Target, Flavin reductase like domain-containing protein from Glutamicibacter: MSIDVRVPETAHQSIDQRDLRNAFSQFATGVTVITTTDLDGRSYGLTANSFSSVSMDPALLLFCPSKTIASLPVLERSGHFTVNILRANQQGLARQFARPSEDKFAGVDYSMGIFGDPVLGGCLATFQCSLYSNHDAGDHRVLIGQVHEFSYHPEHEALLFHQGQMSGSQS

Starting minibinder: NKKEQFLEIAKRQLKILEKMGLKDYIKKFKKLLKKYKKLIAKNSPEYKKIYREQIILFLEALKAQRQ

Modelled complex:
């Protein structure tokens, strides 16, 4: 009796996506809320941890929204967005913008930025961006933004995301 | 008070365009601002259409500067 020493030749080994997500989660990140406003003046927001700085000149950053999020068509059509980097005491905002809701801005403290995007109050930092470029990346997009205005408050403790959990940077 | 918010955003955008020296865009933007103020003074709901044009023009100007 021979033992089949390999999978069928036409089968492809696939990566276990849950295990891959767990592997990605070993890289600690901050937490952001990305805000935008459509051409009719309606505001949208989503929680994201895929933020990175990209360039100093021009001043560029990126984040990577899933193709399945409801606000992606708005981000692409508006051509602008604001990155709101959350502080440790804003876990509630992170959860609020991560969940489906008819009004994600209920009870949220914000002002309007130079593109009419919400700029969330009390954040660790904010970056007001025009869309610089948009790249297809599998089941996500890579959106590169050019920074036109920003603020930051280094006295605030950062909100971190690591191994699927949020915590303060001093915990 | 959306009317005041949109006008304040427009003033901030104009300052940015002026720093960039984009003369043709500055001229077009100032024309939009005049129309905007007129529509607000008349209490016309059409100011929302000007807001859409304002954002589009601002983004076009930022793209033109990327050269």
């Amino acid at each position: 009796m021979s033992i089949d020493v390999r999978v069928p030749e036409t089968a492809h080994q696939s990566i276990d996506q849950r295990d891959l997500r767990n592997a990605f989660s070993q890289f600690a990140t901050g937490v952001t809320v990305i805000t935008t406003t459509d051409l009719d003046g309606r505001s949208y927001g989503l929680t994201a941890n895929s933020f990175s700085s990209v360039s100093m000149d021009p001043a560029l950053l990126l984040f990577c929204p899933s193709k399945t999020i409801a606000s992606l068509p708005v981000l692409e059509r508006s051509g602008h967005f604001t990155v709101n980097i959350l502080r440790a005491n804003q876990q509630g905002l992170a959860r609020q913008f991560a969940r489906p809701s008819e009004d994600k801005f209920a009870g949220v403290d914000y002002s309007m930025g130079i593109f009419g995007d919400p700029v969330l109050g009390g954040c660790l930092a904010t970056f007001q961006c025009s869309l610089y470029s948009n790249h297809d990346a599998g089941d996500h997009r890579v959106l590169i933004g050019q920074v036109h205005e920003f603020s930051y408050h280094p006295e605030h403790e950062a909100l971190l995301f690591h191994q699927g959990q949020m915590s303060g940077s001093q915990s | 008070n959306k009317k005041e918010q949109f006008l304040e955003i427009a003033k901030r955008q104009l300052k940015i365009l002026e720093k960039m020296g984009l003369k043709d865009y500055i001229k077009k933007f100032k024309k939009l601002l005049k129309k905007y103020k007129k529509l607000i003074a008349k209490n016309s709901p059409e100011y929302k259409k000007i807001y859409r044009e304002q954002i589009i023009l601002f983004l076009e100007a930022l793209k033109a500067q990327r050269q």

All structures and binding outcomes below are predictions drawn from modelled interfaces, not measurements.

## Trial 1: positions 9 and 62

With histidine in place of Ile9 and asparagine in place of Leu62, the binder's predicted affinity fell sharply. In helix 1, His9 still touched target Ile114 and added a backbone hydrogen bond to target Gly113. In helix 3, Asn62 traded packing against target Phe115 and His148 for hydrogen bonds to target Ser130 and Gln146. These polar contacts probably could not repay the loss of hydrophobic packing, and the starting design remained the parent sequence.

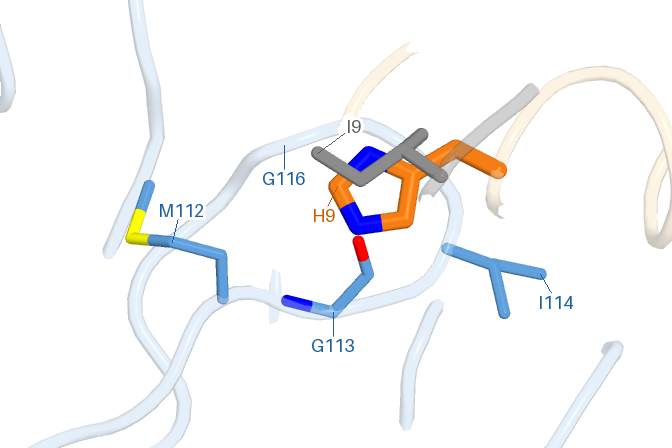
Histidine (orange, new) in place of binder Ile9 (gray, old), with target Met112, Gly113, Ile114 and Gly116 in blue. The close-ups each come from a single predicted structure, whose polar contacts are dashed; some don't hold up in repeat predictions, and the text doesn't count them.

## Trial 2: positions 13 and 58

Leucine in place of Gln13 and tryptophan in place of Phe58 had a large negative predicted effect. Binder Gln13 had hydrogen-bonded to the backbone of target Ile114, which a leucine side chain cannot do. The bulkier Trp58 lay against target His148, whereas Phe58 had met target Phe115. Either change could explain the decline, and neither was kept.

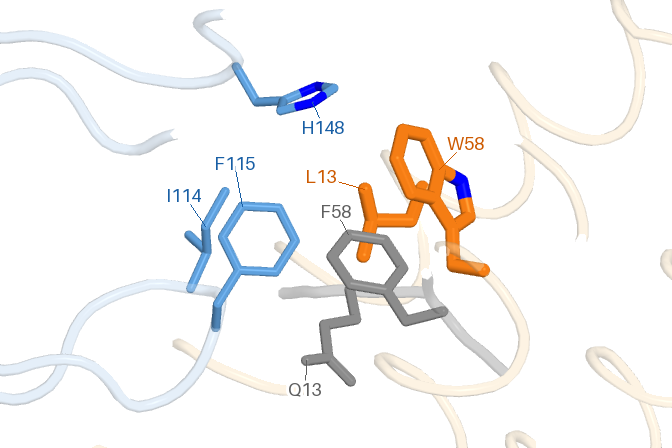
Leucine in place of binder Gln13 and tryptophan in place of Phe58, with target Ile114, Phe115 and His148.

## Trial 3: positions 12 and 13

Glutamine in place of Arg12 and glutamate in place of Gln13 made predicted affinity fall steeply. Both new residues rested against target Ile114, but the salt bridge to target Glu149 and the backbone hydrogen bonds to target Met112 and Ile114 disappeared. Helix 1 appeared to need polar anchoring as well as packing, and the pair was discarded.

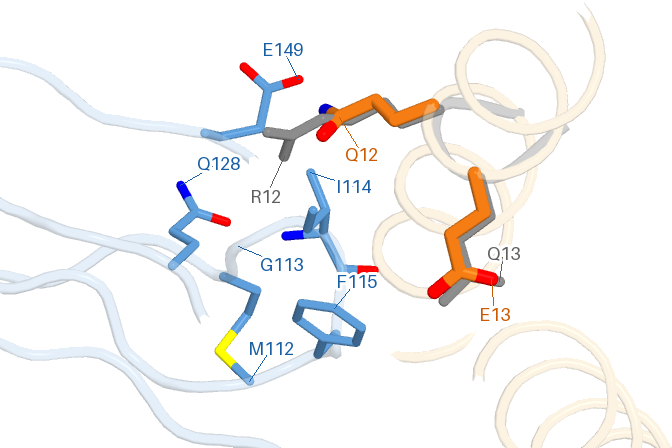
Glutamine in place of binder Arg12 and glutamate in place of Gln13, with target Met112, Ile114 and Glu149.

## Trial 4: positions 1 and 51

With serine in place of Asn1 and tryptophan in place of Tyr51, predicted affinity rose. Binder Tyr51 had only grazed target Phe115 and Gly116, while the larger indole settled against both, although binder Ile55 lost contact with target Leu39. Position 1 made no stable contact in either form, so tryptophan was the likelier contributor, though it was not tested alone. Both mutations entered the parent sequence.

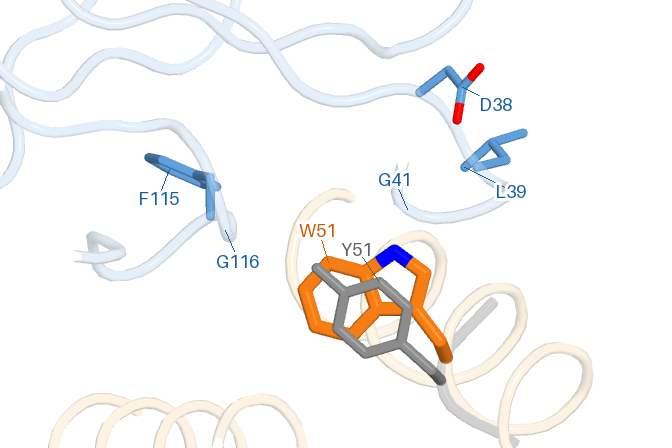
Tryptophan in place of binder Tyr51, with target Leu39, Phe115 and Gly116.

## Trial 5: positions 6 and 39

Tyrosine in place of Phe6 and alanine in place of the binder's Leu39 had a positive predicted effect. Tyr6 merely brushed target Gly41, and position 39, in helix 2, stayed out of the interface. Elsewhere, binder Phe58 reached target Ile114 and binder Arg66 gained hydrogen bonds to target Ser130 and the Leu131 backbone, while binder Arg12 and Trp51 lost packing. The helices may have settled differently, since local contacts did not explain the gain. Both mutations were carried forward.

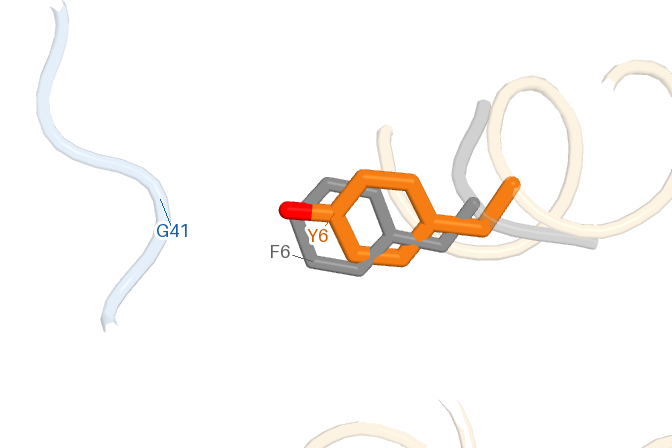
Tyrosine in place of binder Phe6, with target Gly41.

## Trial 6: positions 12 and 51

Valine in place of Arg12 and serine in place of Trp51 caused a large fall in predicted affinity. Valine could not keep the salt bridge to target Glu149, and serine gave up the light contact with target Phe115 and Gly116. Binder Arg66 also lost its hydrogen bonds, suggesting that the shorter side chains disturbed the wider interface. The parent sequence was retained.

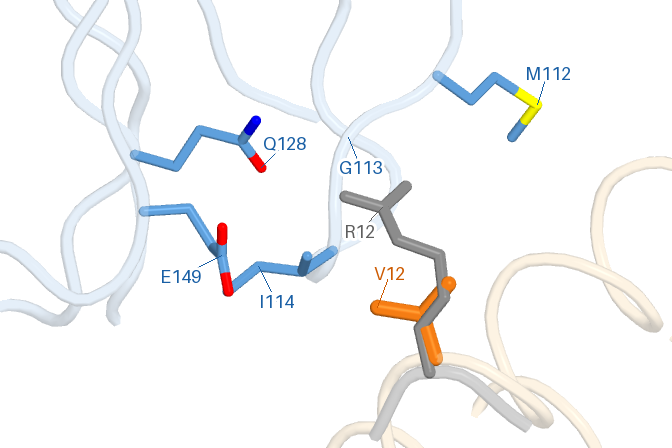
Valine in place of binder Arg12, with target Met112, Ile114 and Glu149.

## Trial 7: positions 54 and 60

Alanine in place of Gln54 and aspartate in place of Glu60 left predicted affinity essentially unchanged. Although both sat in helix 3, neither position engaged the target steadily before or after, which probably explained the tolerance. The mutations were not adopted.

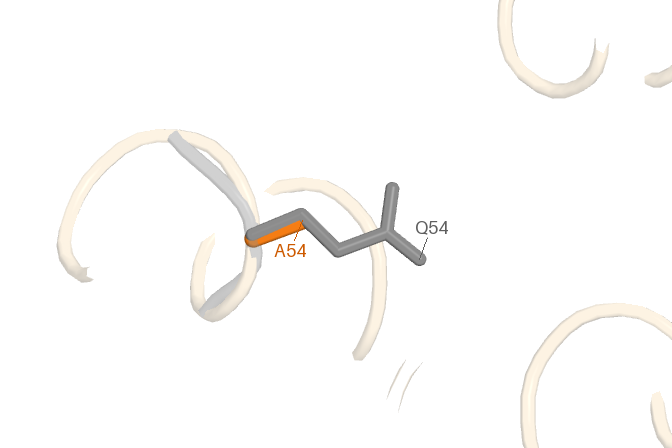
Alanine in place of binder Gln54, with no target residue near enough to be drawn.

## Trial 8: positions 2 and 61

For arginine in place of Lys2 and glycine in place of Ala61, the predicted effect was about neutral. Binder Lys2 had skimmed target Gly41, whereas Arg2 lay against target Met112. Position 61 remained without stable contact, and binder Arg66 lost its bond to target Ser130. These small changes may have offset each other, and the parent sequence stood.

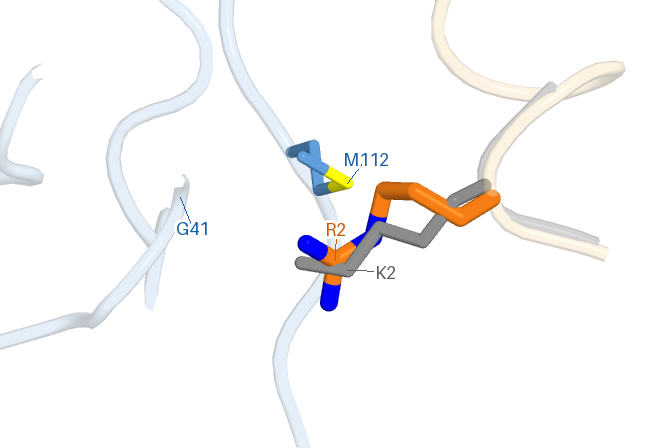
Arginine in place of binder Lys2, with target Gly41 and Met112.

## Trial 9: positions 4 and 5

With methionine in place of Glu4 and glutamate in place of Gln5, predicted affinity held roughly steady. Binder position 4 stayed clear of the target, while Glu5 met target Met112 more closely than glutamine had. Extra contact at this edge seemed to matter little, and neither mutation was kept.

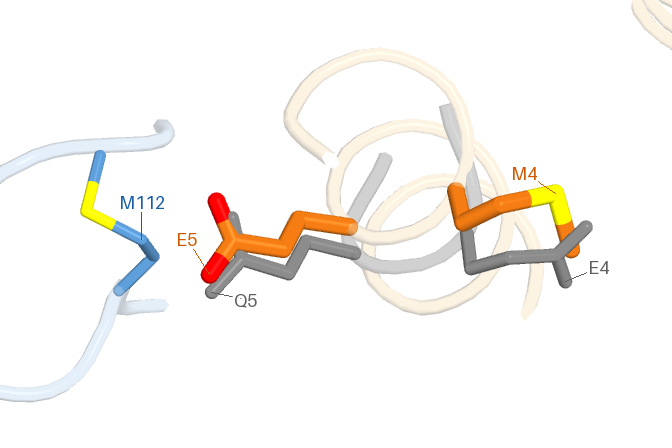
Methionine in place of binder Glu4 and glutamate in place of Gln5, with target Met112.

## Trial 10: positions 13 and 52

Glutamate in place of Gln13 and leucine in place of Arg52 had a strongly negative predicted effect. Glutamate lacks glutamine's amide donor, and the bond to the backbone of target Ile114 was again lost. Leu52 preserved packing against target Leu39 but not the salt bridge to target Asp40. Both polar losses plausibly contributed, and the pair was dropped.

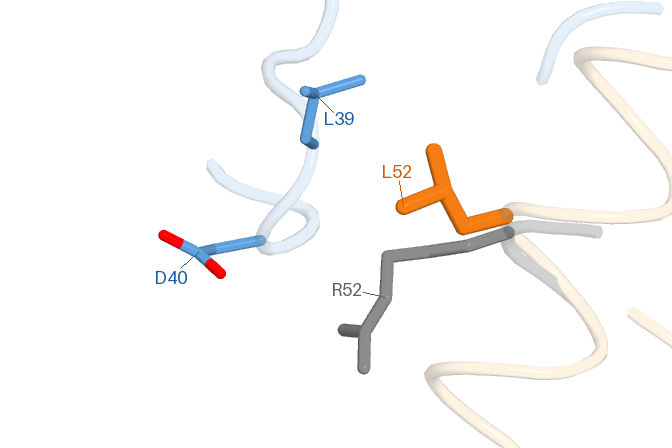
Leucine in place of binder Arg52, with target Leu39 and Asp40.

## Trial 11: positions 9 and 59

When the binder carried tyrosine in place of Ile9 and glutamate in place of Leu59, predicted affinity fell far below that of the parent sequence, which was retained. Ile9 had contacted target Ile114, and Leu59 target His80 and Phe115. The variant could not be placed reliably, so its contacts were unknown. Crowding at position 9 and burial of a charge at position 59 were both possible causes.

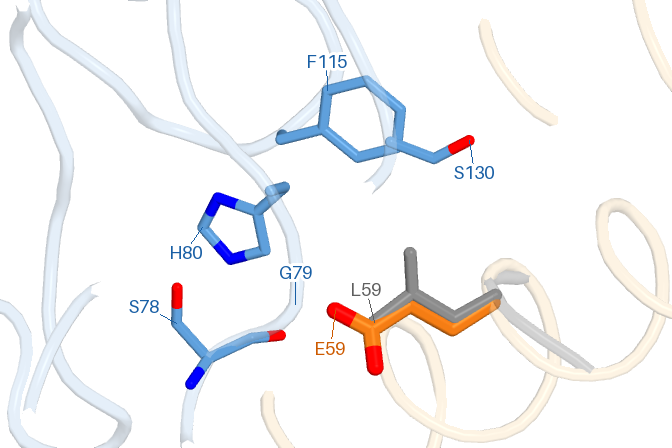
Glutamate in place of binder Leu59, overlaid on the parent's pose, with target Gly79, His80 and Phe115.

## Trial 12: positions 12 and 13

Tryptophan in place of Arg12 and phenylalanine in place of Gln13 brought a steep fall in predicted affinity. Trp12 lay against target Ile114 and His148, and Phe13 against target Phe115. This aromatic packing apparently could not replace the lost salt bridges to target Glu149 and, from binder Arg52, target Asp40, or the bond to the target Ile114 backbone. Neither mutation was kept.

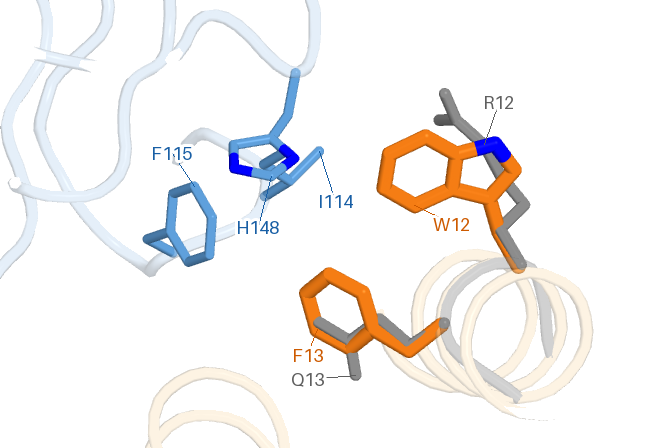
Tryptophan in place of binder Arg12 and phenylalanine in place of Gln13, with the old binder overlaid on the new pose beside target Ile114, Phe115 and His148.

## Trial 13: positions 9 and 12

Valine in place of Ile9 and tyrosine in place of Arg12 left predicted affinity about the same. Val9, still branched and hydrophobic, kept contact with target Ile114 and added target Met112. Tyr12 leaned on target Ile114 and replaced the salt bridge to target Glu149 with a hydrogen bond. A neutral donor to that carboxylate therefore seemed adequate, at least alongside Val9. The parent sequence did not change.

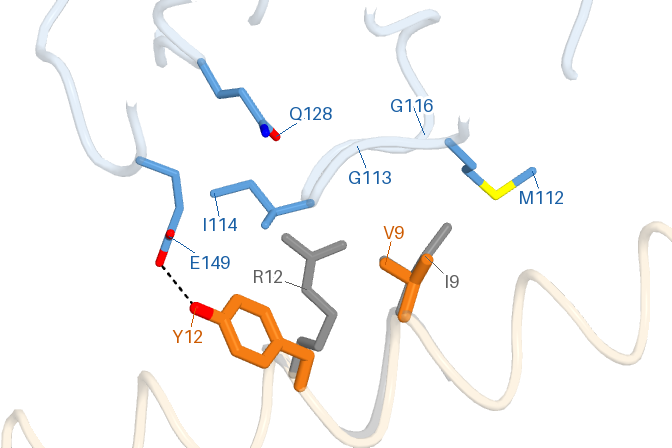
Valine in place of binder Ile9 and tyrosine in place of Arg12, with target Met112, Ile114 and Glu149.

## Trial 14: positions 58 and 62

With tyrosine in place of Phe58 and valine in place of Leu62, the predicted effect was strongly negative. Tyr58 stayed on target Phe115 and hydrogen-bonded to target His148, but left target Ile114. The shorter Val62 still met target His148 but no longer reached target Phe115. Poorer coverage of the hydrophobic patch probably outweighed the new bond, and the variant was set aside.

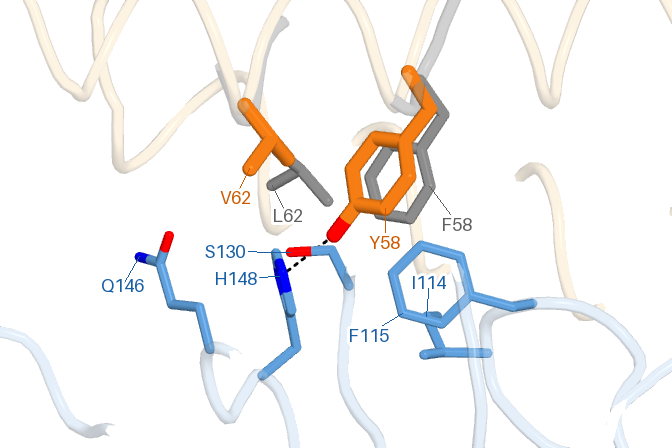
Tyrosine in place of binder Phe58 and valine in place of Leu62, with target Ile114, Phe115 and His148.

## Trial 15: positions 12 and 59

Tyrosine in place of Arg12 and phenylalanine in place of Leu59 made predicted affinity fall sharply. No dependable pose emerged to show what became of the contacts with target Glu149, His80 and Phe115. Because Tyr12 had been tolerated alongside Val9, an ill-fitting ring at binder position 59 was the likelier cause. Both mutations were discarded.

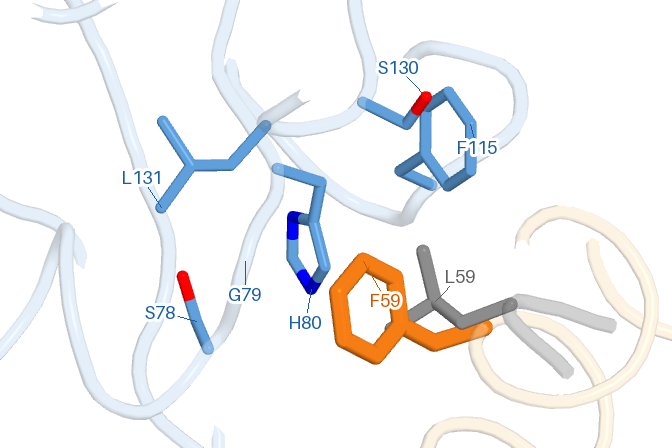
Phenylalanine in place of binder Leu59, with target Gly79, His80 and Phe115.

## Trial 16: positions 15 and 26

Glutamate in place of Lys15 and threonine in place of Ile26 had no appreciable predicted effect. These binder positions, in helices 1 and 2, had no lasting target contact in either form, probably explaining why even a charge reversal was tolerated. The parent sequence was retained.

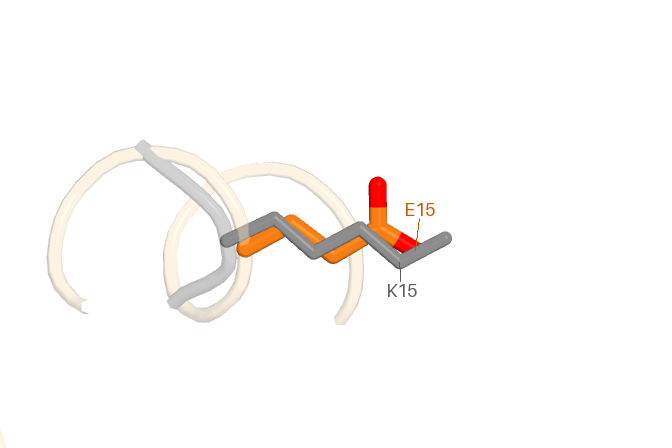
Glutamate in place of binder Lys15, with no target residue close enough to appear.

## Trial 17: positions 58 and 59

With methionine in place of Phe58 and tyrosine in place of Leu59, predicted affinity fell greatly. Met58 touched target Phe115 but not Ile114, and Tyr59 lay against target Gly79 instead of His80 and Phe115. A flexible chain and a bulky ring apparently fitted this surface less well than the original pair, which was kept.

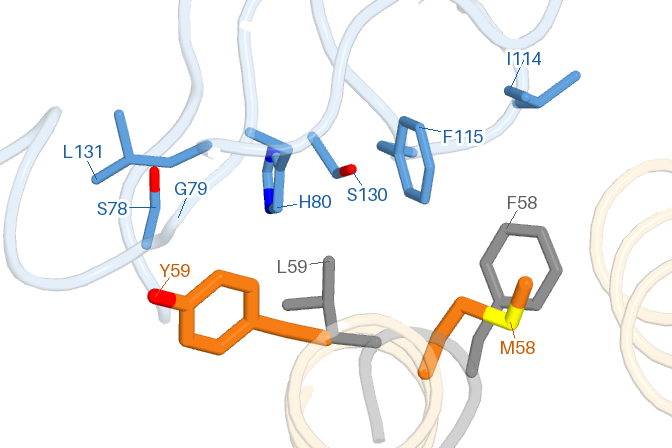
Methionine in place of binder Phe58 and tyrosine in place of Leu59, with target Gly79, His80, Ile114 and Phe115.

## Trial 18: positions 58 and 62

Tyrosine in place of Phe58 and tryptophan in place of Leu62 had a large negative predicted effect. Tyr58 again lost target Ile114. Trp62 met target Gln146 and hydrogen-bonded to target His148 but left target Phe115, while binder Arg66 lost its bonds to target Ser130 and Leu131. Leucine seemed the better fit, although Tyr58 could have caused the decline both here and in trial 14. Neither mutation was adopted.

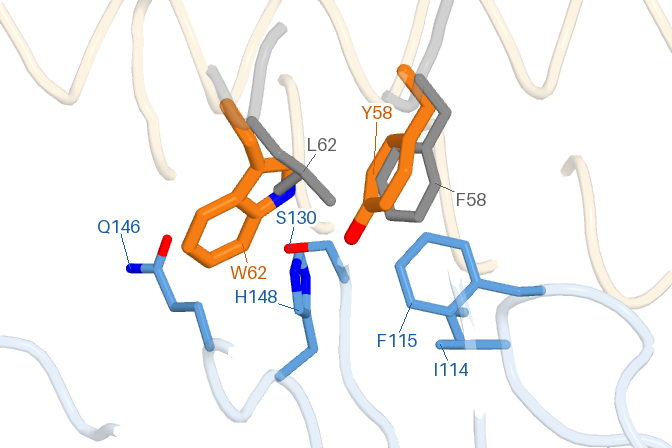
Tyrosine in place of binder Phe58 and tryptophan in place of Leu62, with target Phe115, Gln146 and His148.

## Final design and target preferences

The best design came from trial 5: SKKEQYLEIAKRQLKILEKMGLKDYIKKFKKLLKKYKKAIAKNSPEYKKIWREQIILFLEALKAQRQ

It carried Ser1, Tyr6, Ala39 and Trp51. Its interface was modelled with confidence, and its predicted affinity was far above that of the start.

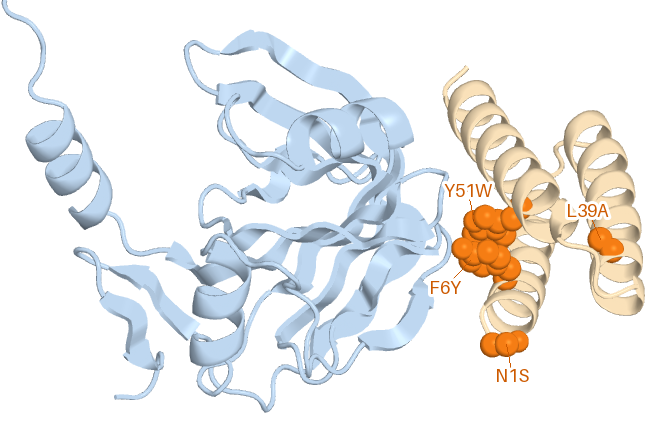
The final complex, with the target in pale blue, the binder in pale orange and side chains that differ from the start as orange spheres.

The predictions favored a binder that enclosed target Ile114 and Phe115 in closely fitting hydrophobic side chains. Binder Ile9 and Ile16 covered the former, Ile55, Leu59 and Leu62 the latter, and Phe58 bridged both. The preferred residues were a branched aliphatic at position 9, phenylalanine at 58 and leucine at 59 and 62, although paired mutations left individual contributions uncertain.

Around this patch, the models favored polar anchors: binder Gln13 for the target Ile114 backbone, arginine or possibly tyrosine at position 12 for target Glu149, Arg52 for target Asp40, and Arg66, never itself mutated, for target Ser130, Leu131, Tyr132 and Gln146.

Predicted gains came from mutations at the rim or outside the interface that left these core residues in place. The predictions argued against removing the anchors, putting charge or aromatic bulk at binder position 59, or giving up packing on target Ile114 and Phe115 for new hydrogen bonds.